# Mutating a minibinder against an ArnR1-like winged helix protein

The starting design is a 64-residue minibinder with two helices joined by a loop. Its target is an ArnR1-like winged helix-turn-helix domain-containing protein from unclassified Candidatus Bathyarchaeota, possibly a single domain of it.

Target: MSARRSKYQTSMQILRTIKEGRSSLVDIIESSYLNQKKAKEVIDQLVSQGFLEQDYNERGQLADSYGVTKKGDKTLSEFEKVEALLKEHAPEMLQTQQS

Starting design: MSKEIKKIKAAALDLKIARFKVSQFIKKDDDDEDDENDKKFLEILDYAIEEAEKLLKELKKKKQ

Modelled complex:
């Protein structure tokens, strides 16, 4: 279980999870290794910042699933570039963060 | 000659831009329990920037 993530890393990993098709709250909780309360807090913050949007069900009500916005896609792409640069220039530091 | 130097210079710049953007993302009210992990991630970015700048300095030295 990933115990030493920054809020930035956690947030970007959630964006990646949703973009990969695991977009329900349950999927996000299971794949992110967060408890339900923490996962909802992170998701709500990402929605409020414009990185995520909440889906609507067939009855026009808010569903417990999410999509990545264009802003979210751009930010996630930047994060993936950062990951590549860190792997190249500071791989030993990444190892100390991941246990 | 400058192909390697330009590549490393661009990497250092990209890391500095990333460091700024990450700091803005992290910068919140202090109700965030992840402050220590956030500081550590910024330190990792700083380390990577320093390593890229060291490499750039060494490449310019060998050119002379």
């Amino acid at each position: 279980m990933s115990a030493r993530r920054s809020k930035y890393q956690t947030s970007m990993q959630i964006l990646r999870t949703i973009k990969e098709g695991r977009s329900s709250l349950v999927d996000i909780i299971e794949s992110s290794y967060l408890n339900q309360k923490k996962a909802k807090e992170v998701i709500d913050q990402l929605v409020s910042q414009g990185f995520l949007e909440q889906d609507y069900n067939e009855r026009g009500q808010l569903a417990d699933s999410y999509g990545v916005t264009k802003k979210g896609d751009k930010t996630l792409s930047e994060f993936e570039k950062v990951e590549a640069l860190l792997k190249e220039h500071a791989p030993e530091m990444l190892q100390t963060q991941q246990s | 000659m400058s192909k390697e130097i330009k590549k490393i210079k661009a990497a250092a710049l990209d890391l500095k831009i990333a460091r700024f953007k990450v700091s803005q993302f992290i910068k919140k009210d202090d109700d965030d329990e992840d402050d220590e992990n956030d500081k550590k991630f910024l330190e990792i970015l700083d380390y990577a920037i320093e390593e890229a700048e060291k490499l750039l300095k060494e490449l310019k030295k060998k050119k002379q």

On the binder's first helix, Val22 and Phe25 lie against target Tyr8, while Leu15 and Ala18 meet target Leu85 and Val82. The second helix runs from the target's N-terminal segment to its C-terminal region, with Phe41, Ile44 and Leu45 gathered around target Leu86.

All structures and changes in binding here come from computation, not experiment. Mutations are always in the binder, and each mutant is compared with the working design, the best so far.

## Tyr47Asp + Ala52Phe

Tyr47 rests on target Ala90 and Met93 and hydrogen-bonds to target Glu92, while Ala52 grazes target His89. Predicted binding is weaker. The mutant cannot be placed reliably, though an aspartate near the target's Glu92 could be unfavorable.

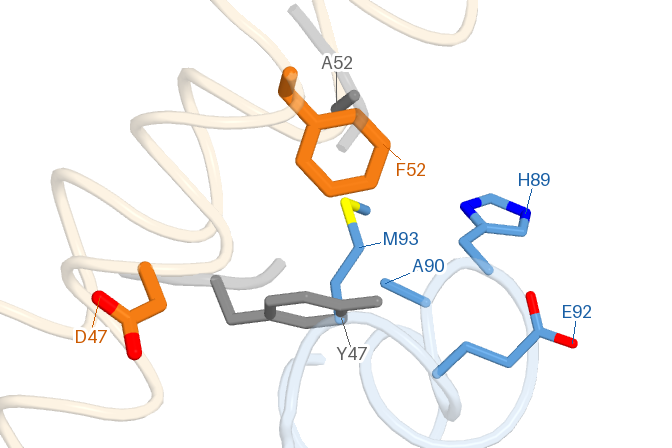
Tyr47Asp + Ala52Phe near target His89, Glu92 and Met93, with old side chains gray, new ones orange and target residues blue. Dashes in these pictures mark polar contacts in a single prediction; the text goes by what most predictions agree on, which may be fewer bonds.

## Val22Leu + Asp34Leu + Asp38Gln

Val22 touches target Tyr8, Asp34 forms a salt bridge with target Lys38, and Asp38 hydrogen-bonds to the backbone of target Lys7. The result is a large predicted loss. Without a trustworthy pose, the cause stays open, although both polar links are at risk.

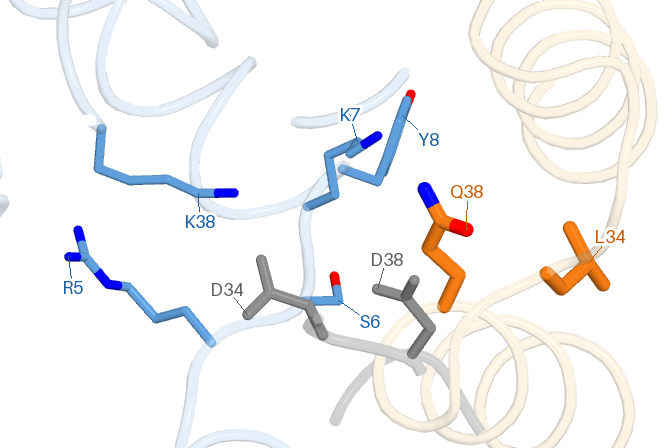
Asp38Gln and Asp34Leu near target Lys7, Tyr8 and Lys38.

## Ile44Thr

Ile44 sits against target Leu86, Met93 and Gln97. Predicted binding is much weaker, and the binder's placement becomes uncertain. The starting interface may depend on nonpolar bulk that threonine lacks.

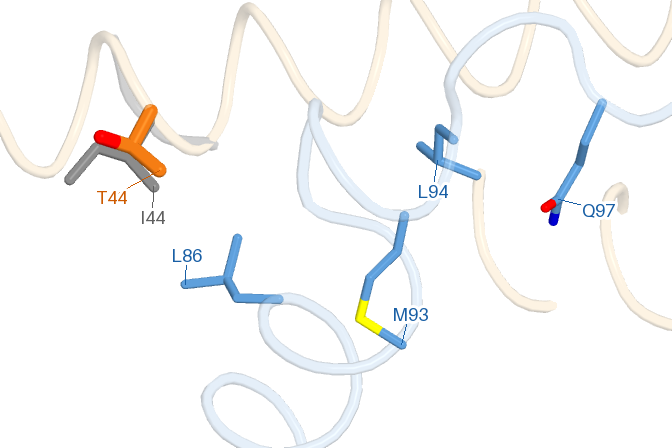
Ile44Thr with target Leu86, Met93 and Gln97.

## Asp14Tyr + Tyr47Ile

Asp14 only brushes target Lys81 and Leu85, whereas Tyr47 spans target Ala90, Glu92 and Met93. The pair brings a predicted loss. Tyr14 settles onto target Lys81, Val82 and Leu85, but Ile47 keeps only target Met93, and Phe41 leaves target Leu86. These losses may outweigh the added packing.

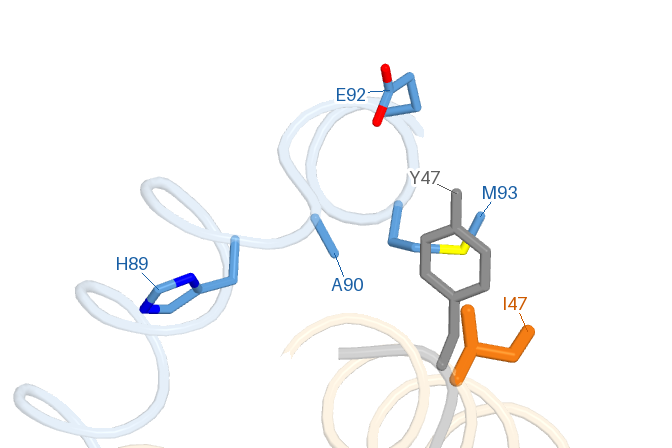
Tyr47Ile with target Ala90, Glu92 and Met93.

## Ala11Asp + Glu51Asn

Both old residues skim target His89, and Ala11 also grazes target Leu85. This mutant gives a large predicted gain and becomes the working design.

Asp11 packs against both target residues and hydrogen-bonds to the histidine, whose backbone bonds to Asn51. Binder Ala48 also meets that histidine, and binder Lys7 pairs with target Glu88. This network probably outweighs the repulsion between Asp11 and target Glu88.

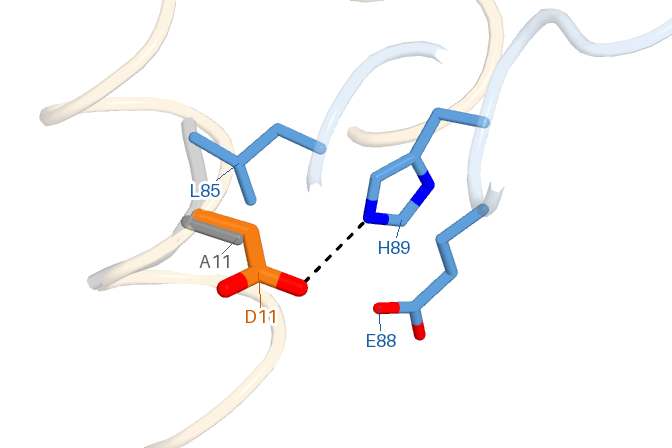
Ala11Asp with target Leu85, Glu88 and His89.

## Glu33Asp

Glu33 has no lasting contact with the target. Predicted binding is essentially unchanged, so the mutation is not kept. Asp33 is equally uninvolved and preserves the charge.

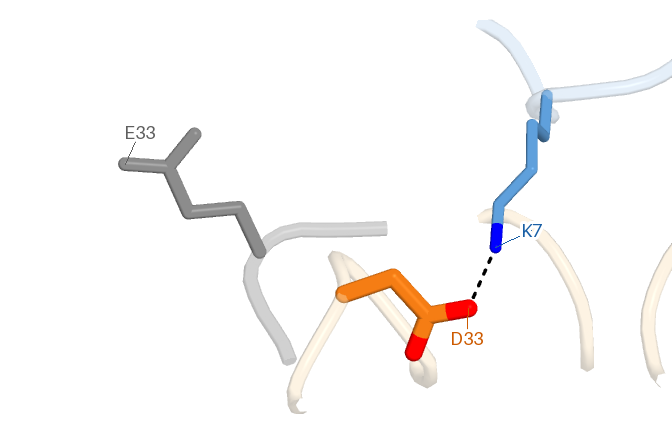
Glu33Asp near target Lys7, with the old binder overlaid on the new pose.

## Asp34Phe + Asp38Asn + Ile44Thr

Asp34 touches target Lys7 and pairs with target Lys38. Asp38 touches target Ser6 and holds target Lys7 by both charge and a backbone hydrogen bond. Ile44 lies on target Leu86, Met93 and Gln97. Predicted binding is stronger, and all three mutations are carried forward.

Phe34 spreads across target Ser6, Lys7, Leu34, Lys38 and Val42. Asn38 keeps the backbone bond, and Thr44 retains target Leu86 and Met93. Threonine alone gave a large predicted loss earlier, so the improved surroundings may compensate for it.

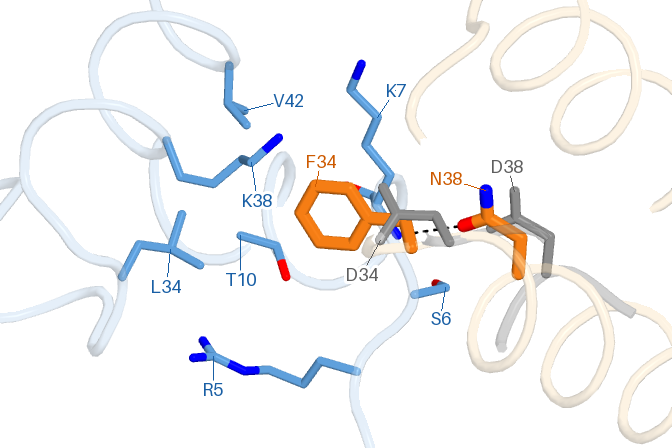
Asp34Phe and Asp38Asn with target Ser6, Lys7, Leu34, Lys38 and Val42.

## Asp11Glu

Asp11 contacts target Leu85 and His89, close to target Glu88. There is no appreciable predicted change, and aspartate stays. Glu11 still hydrogen-bonds to the histidine, suggesting that either carboxylate can serve.

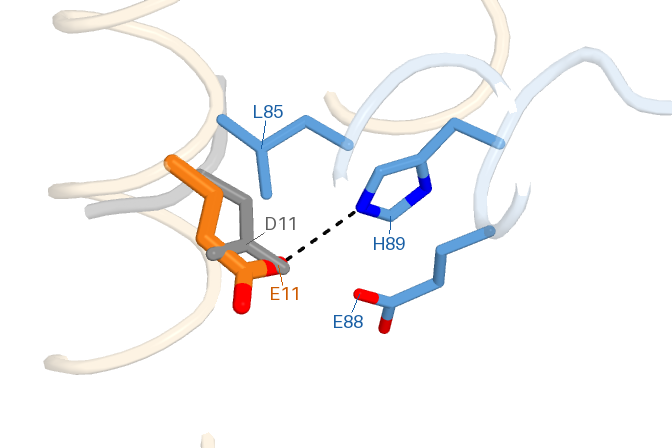
Asp11Glu with target Leu85, Glu88 and His89.

## Phe25Met + Thr44Val + Tyr47Phe

Phe25 nestles among target Lys7, Tyr8, Ser11, Leu46, Gln49 and Phe51. Thr44 meets target Leu86 and Met93, and Tyr47 bonds to target Glu92. A large predicted loss follows.

Val44 preserves its contacts, but Met25 reaches only target Tyr8, and Phe47 lacks the hydroxyl for the hydrogen bond. Either deficit could be responsible.

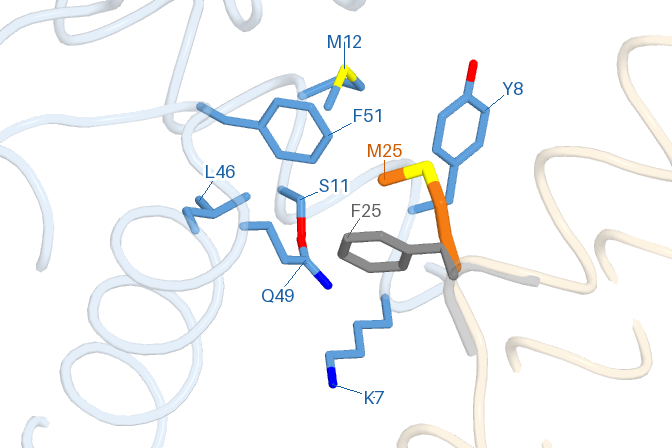
Phe25Met with target Tyr8, Ser11, Leu46 and Phe51.

## Phe34Ala

Phe34 covers the patch from target Ser6 and Lys7 to target Val42. Predicted binding weakens. Ala34 makes no steady contact, so this single mutation suggests that the ring's packing contributes.

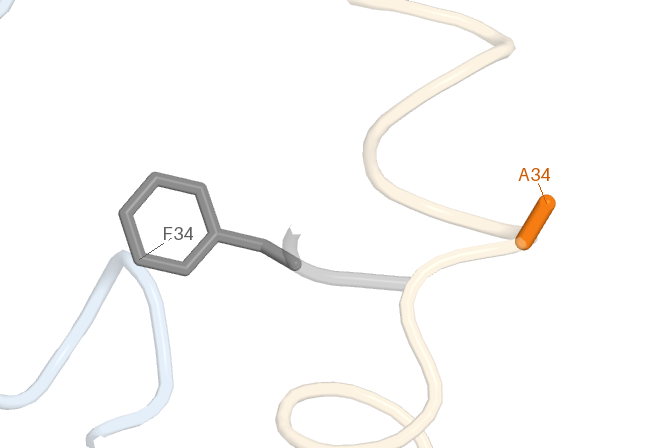
Phe34Ala, with the old binder overlaid on the new pose and no target residue near enough to draw.

## Ile8Thr + Lys21Arg + Asp29Arg

Ile8 grazes target His89, while Lys21 and Asp29 form salt bridges with target Glu78 and Lys7, respectively. The outcome is a predicted loss. Arg21 keeps its bridge, but Thr8 loses contact and Arg29 hardly reaches the lysine. Placing a positive charge near that lysine is one plausible cost.

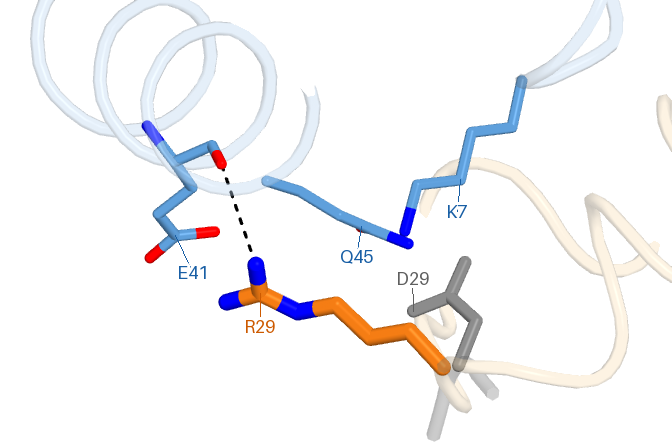
Asp29Arg with target Lys7, Glu41 and Gln45.

## Lys28Arg + Asn37Gln + Ala52Val

Lys28 brushes target Gln49, Asn37 lies along target Arg4 and Arg5, and Ala52 touches target His89. Predicted binding holds level, and the working design stands. Each replacement keeps the same partners, which suggests room for modest changes here.

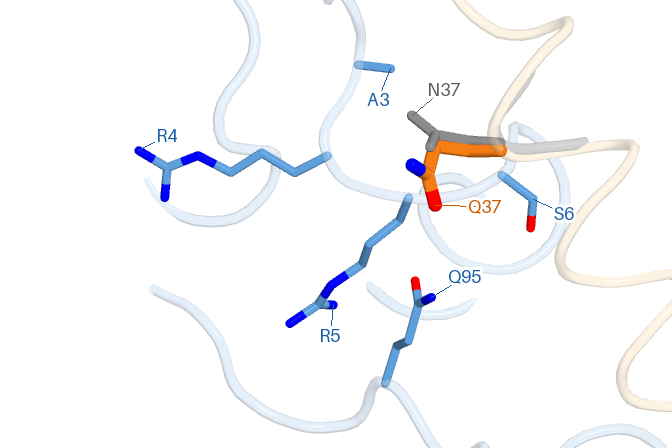
Asn37Gln with target Ala3, Arg4 and Arg5.

## Phe25Leu + Lys40Leu

Phe25 fills the site between target Tyr8, Leu46 and Phe51, while Lys40 has no stable partner. This mutant has weaker predicted binding. Leu40 finds target Gln97, but Leu25, like methionine before it, retains only target Tyr8. The site seems to need a broad aromatic ring.

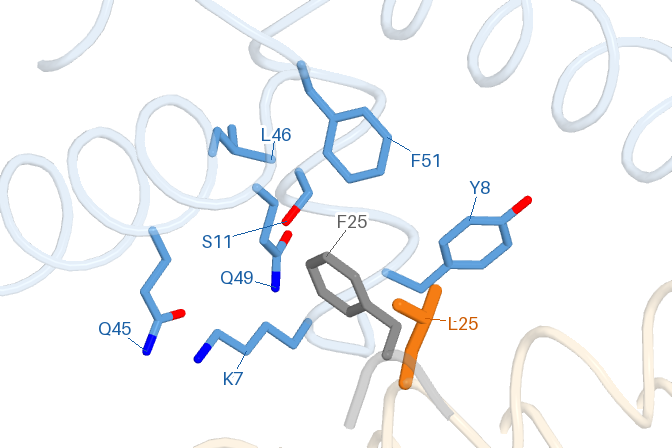
Phe25Leu with target Tyr8, Leu46 and Phe51.

## Ala18Val + Ala48Phe + Ala52Leu

Ala18 touches target Val82, and the other two alanines lie against target His89. Together the mutations give a predicted loss.

Val18 adds target Phe79 and Phe48 adds target Leu86 and Met93, but Leu52 loses contact. Asp11's hydrogen bond and the bridge from binder Lys7 to target Glu88 both disappear, so the extra bulk may displace that polar network.

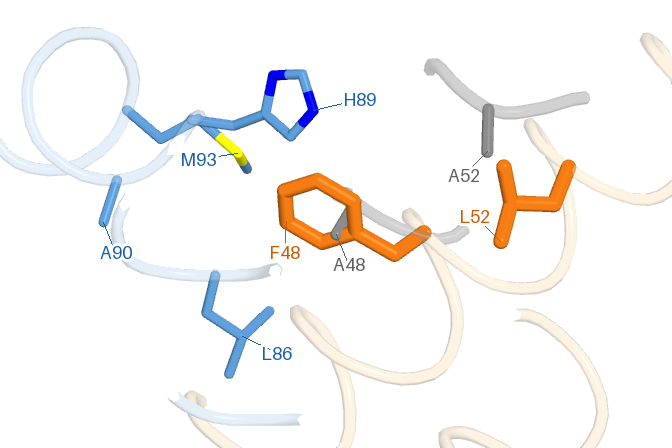
Ala48Phe and Ala52Leu with target Leu86, His89 and Met93.

## Asp11Ser

Asp11 lies on target Leu85 and hydrogen-bonds to target His89. With serine, predicted binding is weaker. Ser11 only skims both, and binder Lys7 loses its salt bridge. Since glutamate was tolerated, this position probably needs a carboxylate's reach or charge.

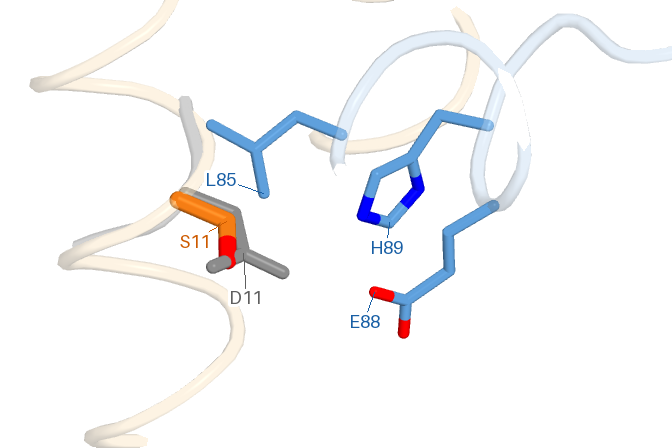
Asp11Ser with target Leu85, Glu88 and His89.

## Lys7Asn + Phe41Met

Binder Lys7 pairs with target Glu88, and Phe41 connects target Ser6 and Gln9 with target Phe79 and Leu86. The predicted loss is large. Asn7 has no steady partner, and Met41 touches only target Ser6, Tyr8 and Gln9. Both mutations loosen the hold on the target's C-terminal region, and their effects cannot be separated.

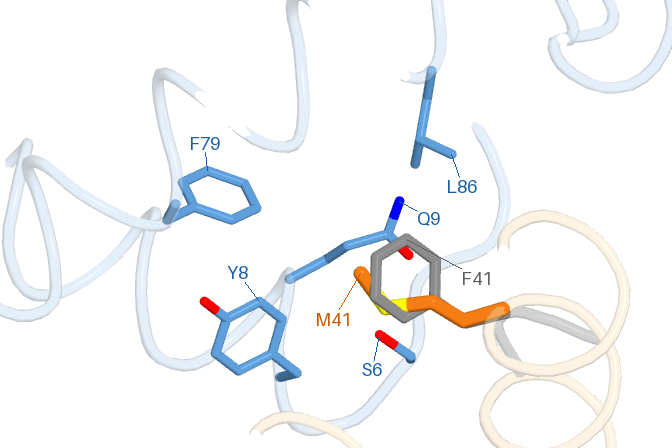
Phe41Met with target Ser6, Tyr8, Gln9, Phe79 and Leu86.

## Asp29Asn

Asp29, in the loop, forms a salt bridge with target Lys7. The mutation yields a predicted gain and joins the working design.

Asn29 packs against that lysine, hydrogen-bonds to it through the backbone, and also bonds to target Gln49. A small neutral amide may suit this spot because it can both donate and accept hydrogen bonds.

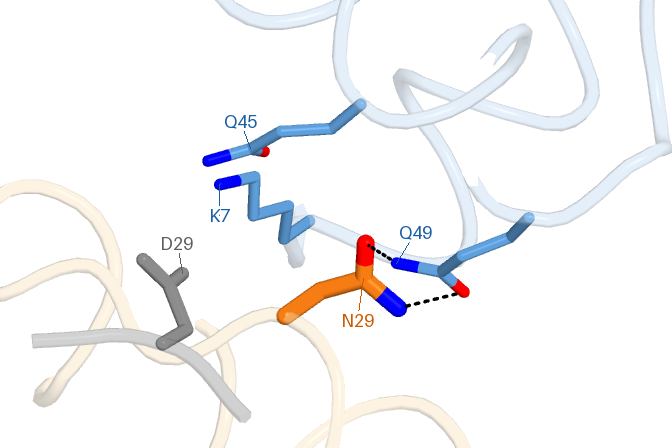
Asp29Asn with target Lys7, Gln45 and Gln49.

## Lys21Arg + Glu33Gly + Lys40Arg

Lys21 pairs with target Glu78, Glu33 now pairs with target Lys38, and Lys40 sits near the like-charged target Arg4. Predicted binding comes out weaker.

Arg21 keeps its bridge and Arg40 bonds to target Thr96, but Gly33 gives up its charge pair. Binder Asp31 and Asn37 also lose contacts, perhaps because glycine loosens the start of the second helix.

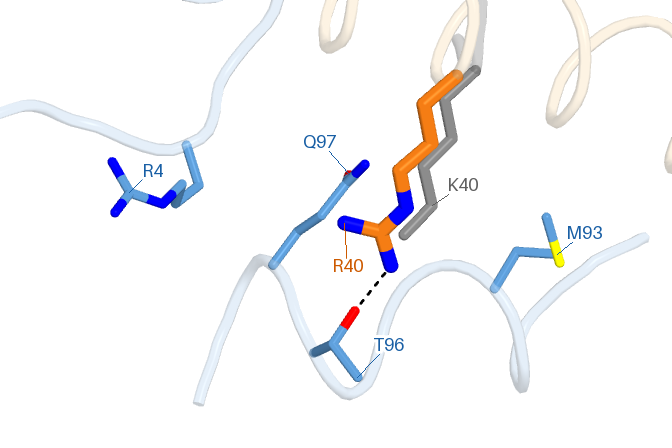
Lys40Arg with target Arg4, Met93 and Thr96.

## The resulting design

The best design carries Ala11Asp + Asp29Asn + Asp34Phe + Asp38Asn + Ile44Thr + Glu51Asn. Its predicted binding is much stronger than the starting design's, and its interface is modelled with confidence.

Final design: MSKEIKKIKADALDLKIARFKVSQFIKKNDDDEFDENNKKFLETLDYAIENAEKLLKELKKKKQ

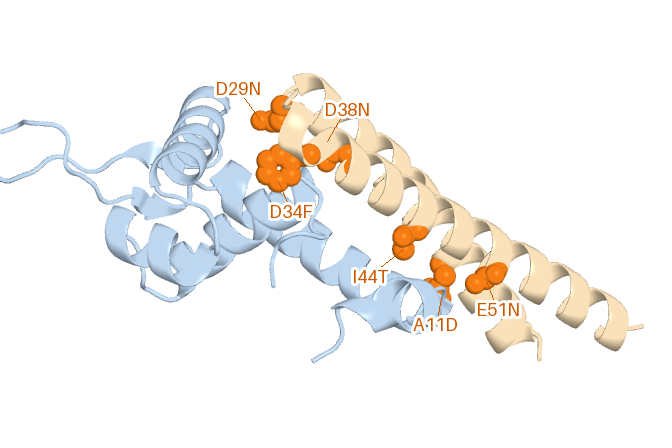
The whole final complex, with the target pale blue, the binder pale orange and side chains that differ from the start as orange spheres.

## What this target wants

The predictions favor aromatic side chains at the main packing sites: Phe25 beside target Tyr8, Leu46 and Phe51, Phe34 against target Ser6 and Lys7, and Phe41 reaching from target Tyr8 to Leu86. Tyr47 adds both packing and a hydrogen bond to target Glu92. Of these, only position 34 was tested alone.

Polar contacts frame this core. Around target Glu88 and His89, the favored arrangement is a carboxylate at binder position 11, supported by binder Lys7 and Asn51. Near target Lys7, asparagine is preferred at position 29, and Asn38 maintains a backbone hydrogen bond.

The predictions disfavor trimming the aromatic residues, shortening position 11, and adding bulk at positions 18, 48 and 52 together. Mutants with arginine at 29 or glycine at 33 also lose predicted binding, though other mutations accompany them. Position 44 depends on context: threonine fits the improved interface, while the starting one favors isoleucine.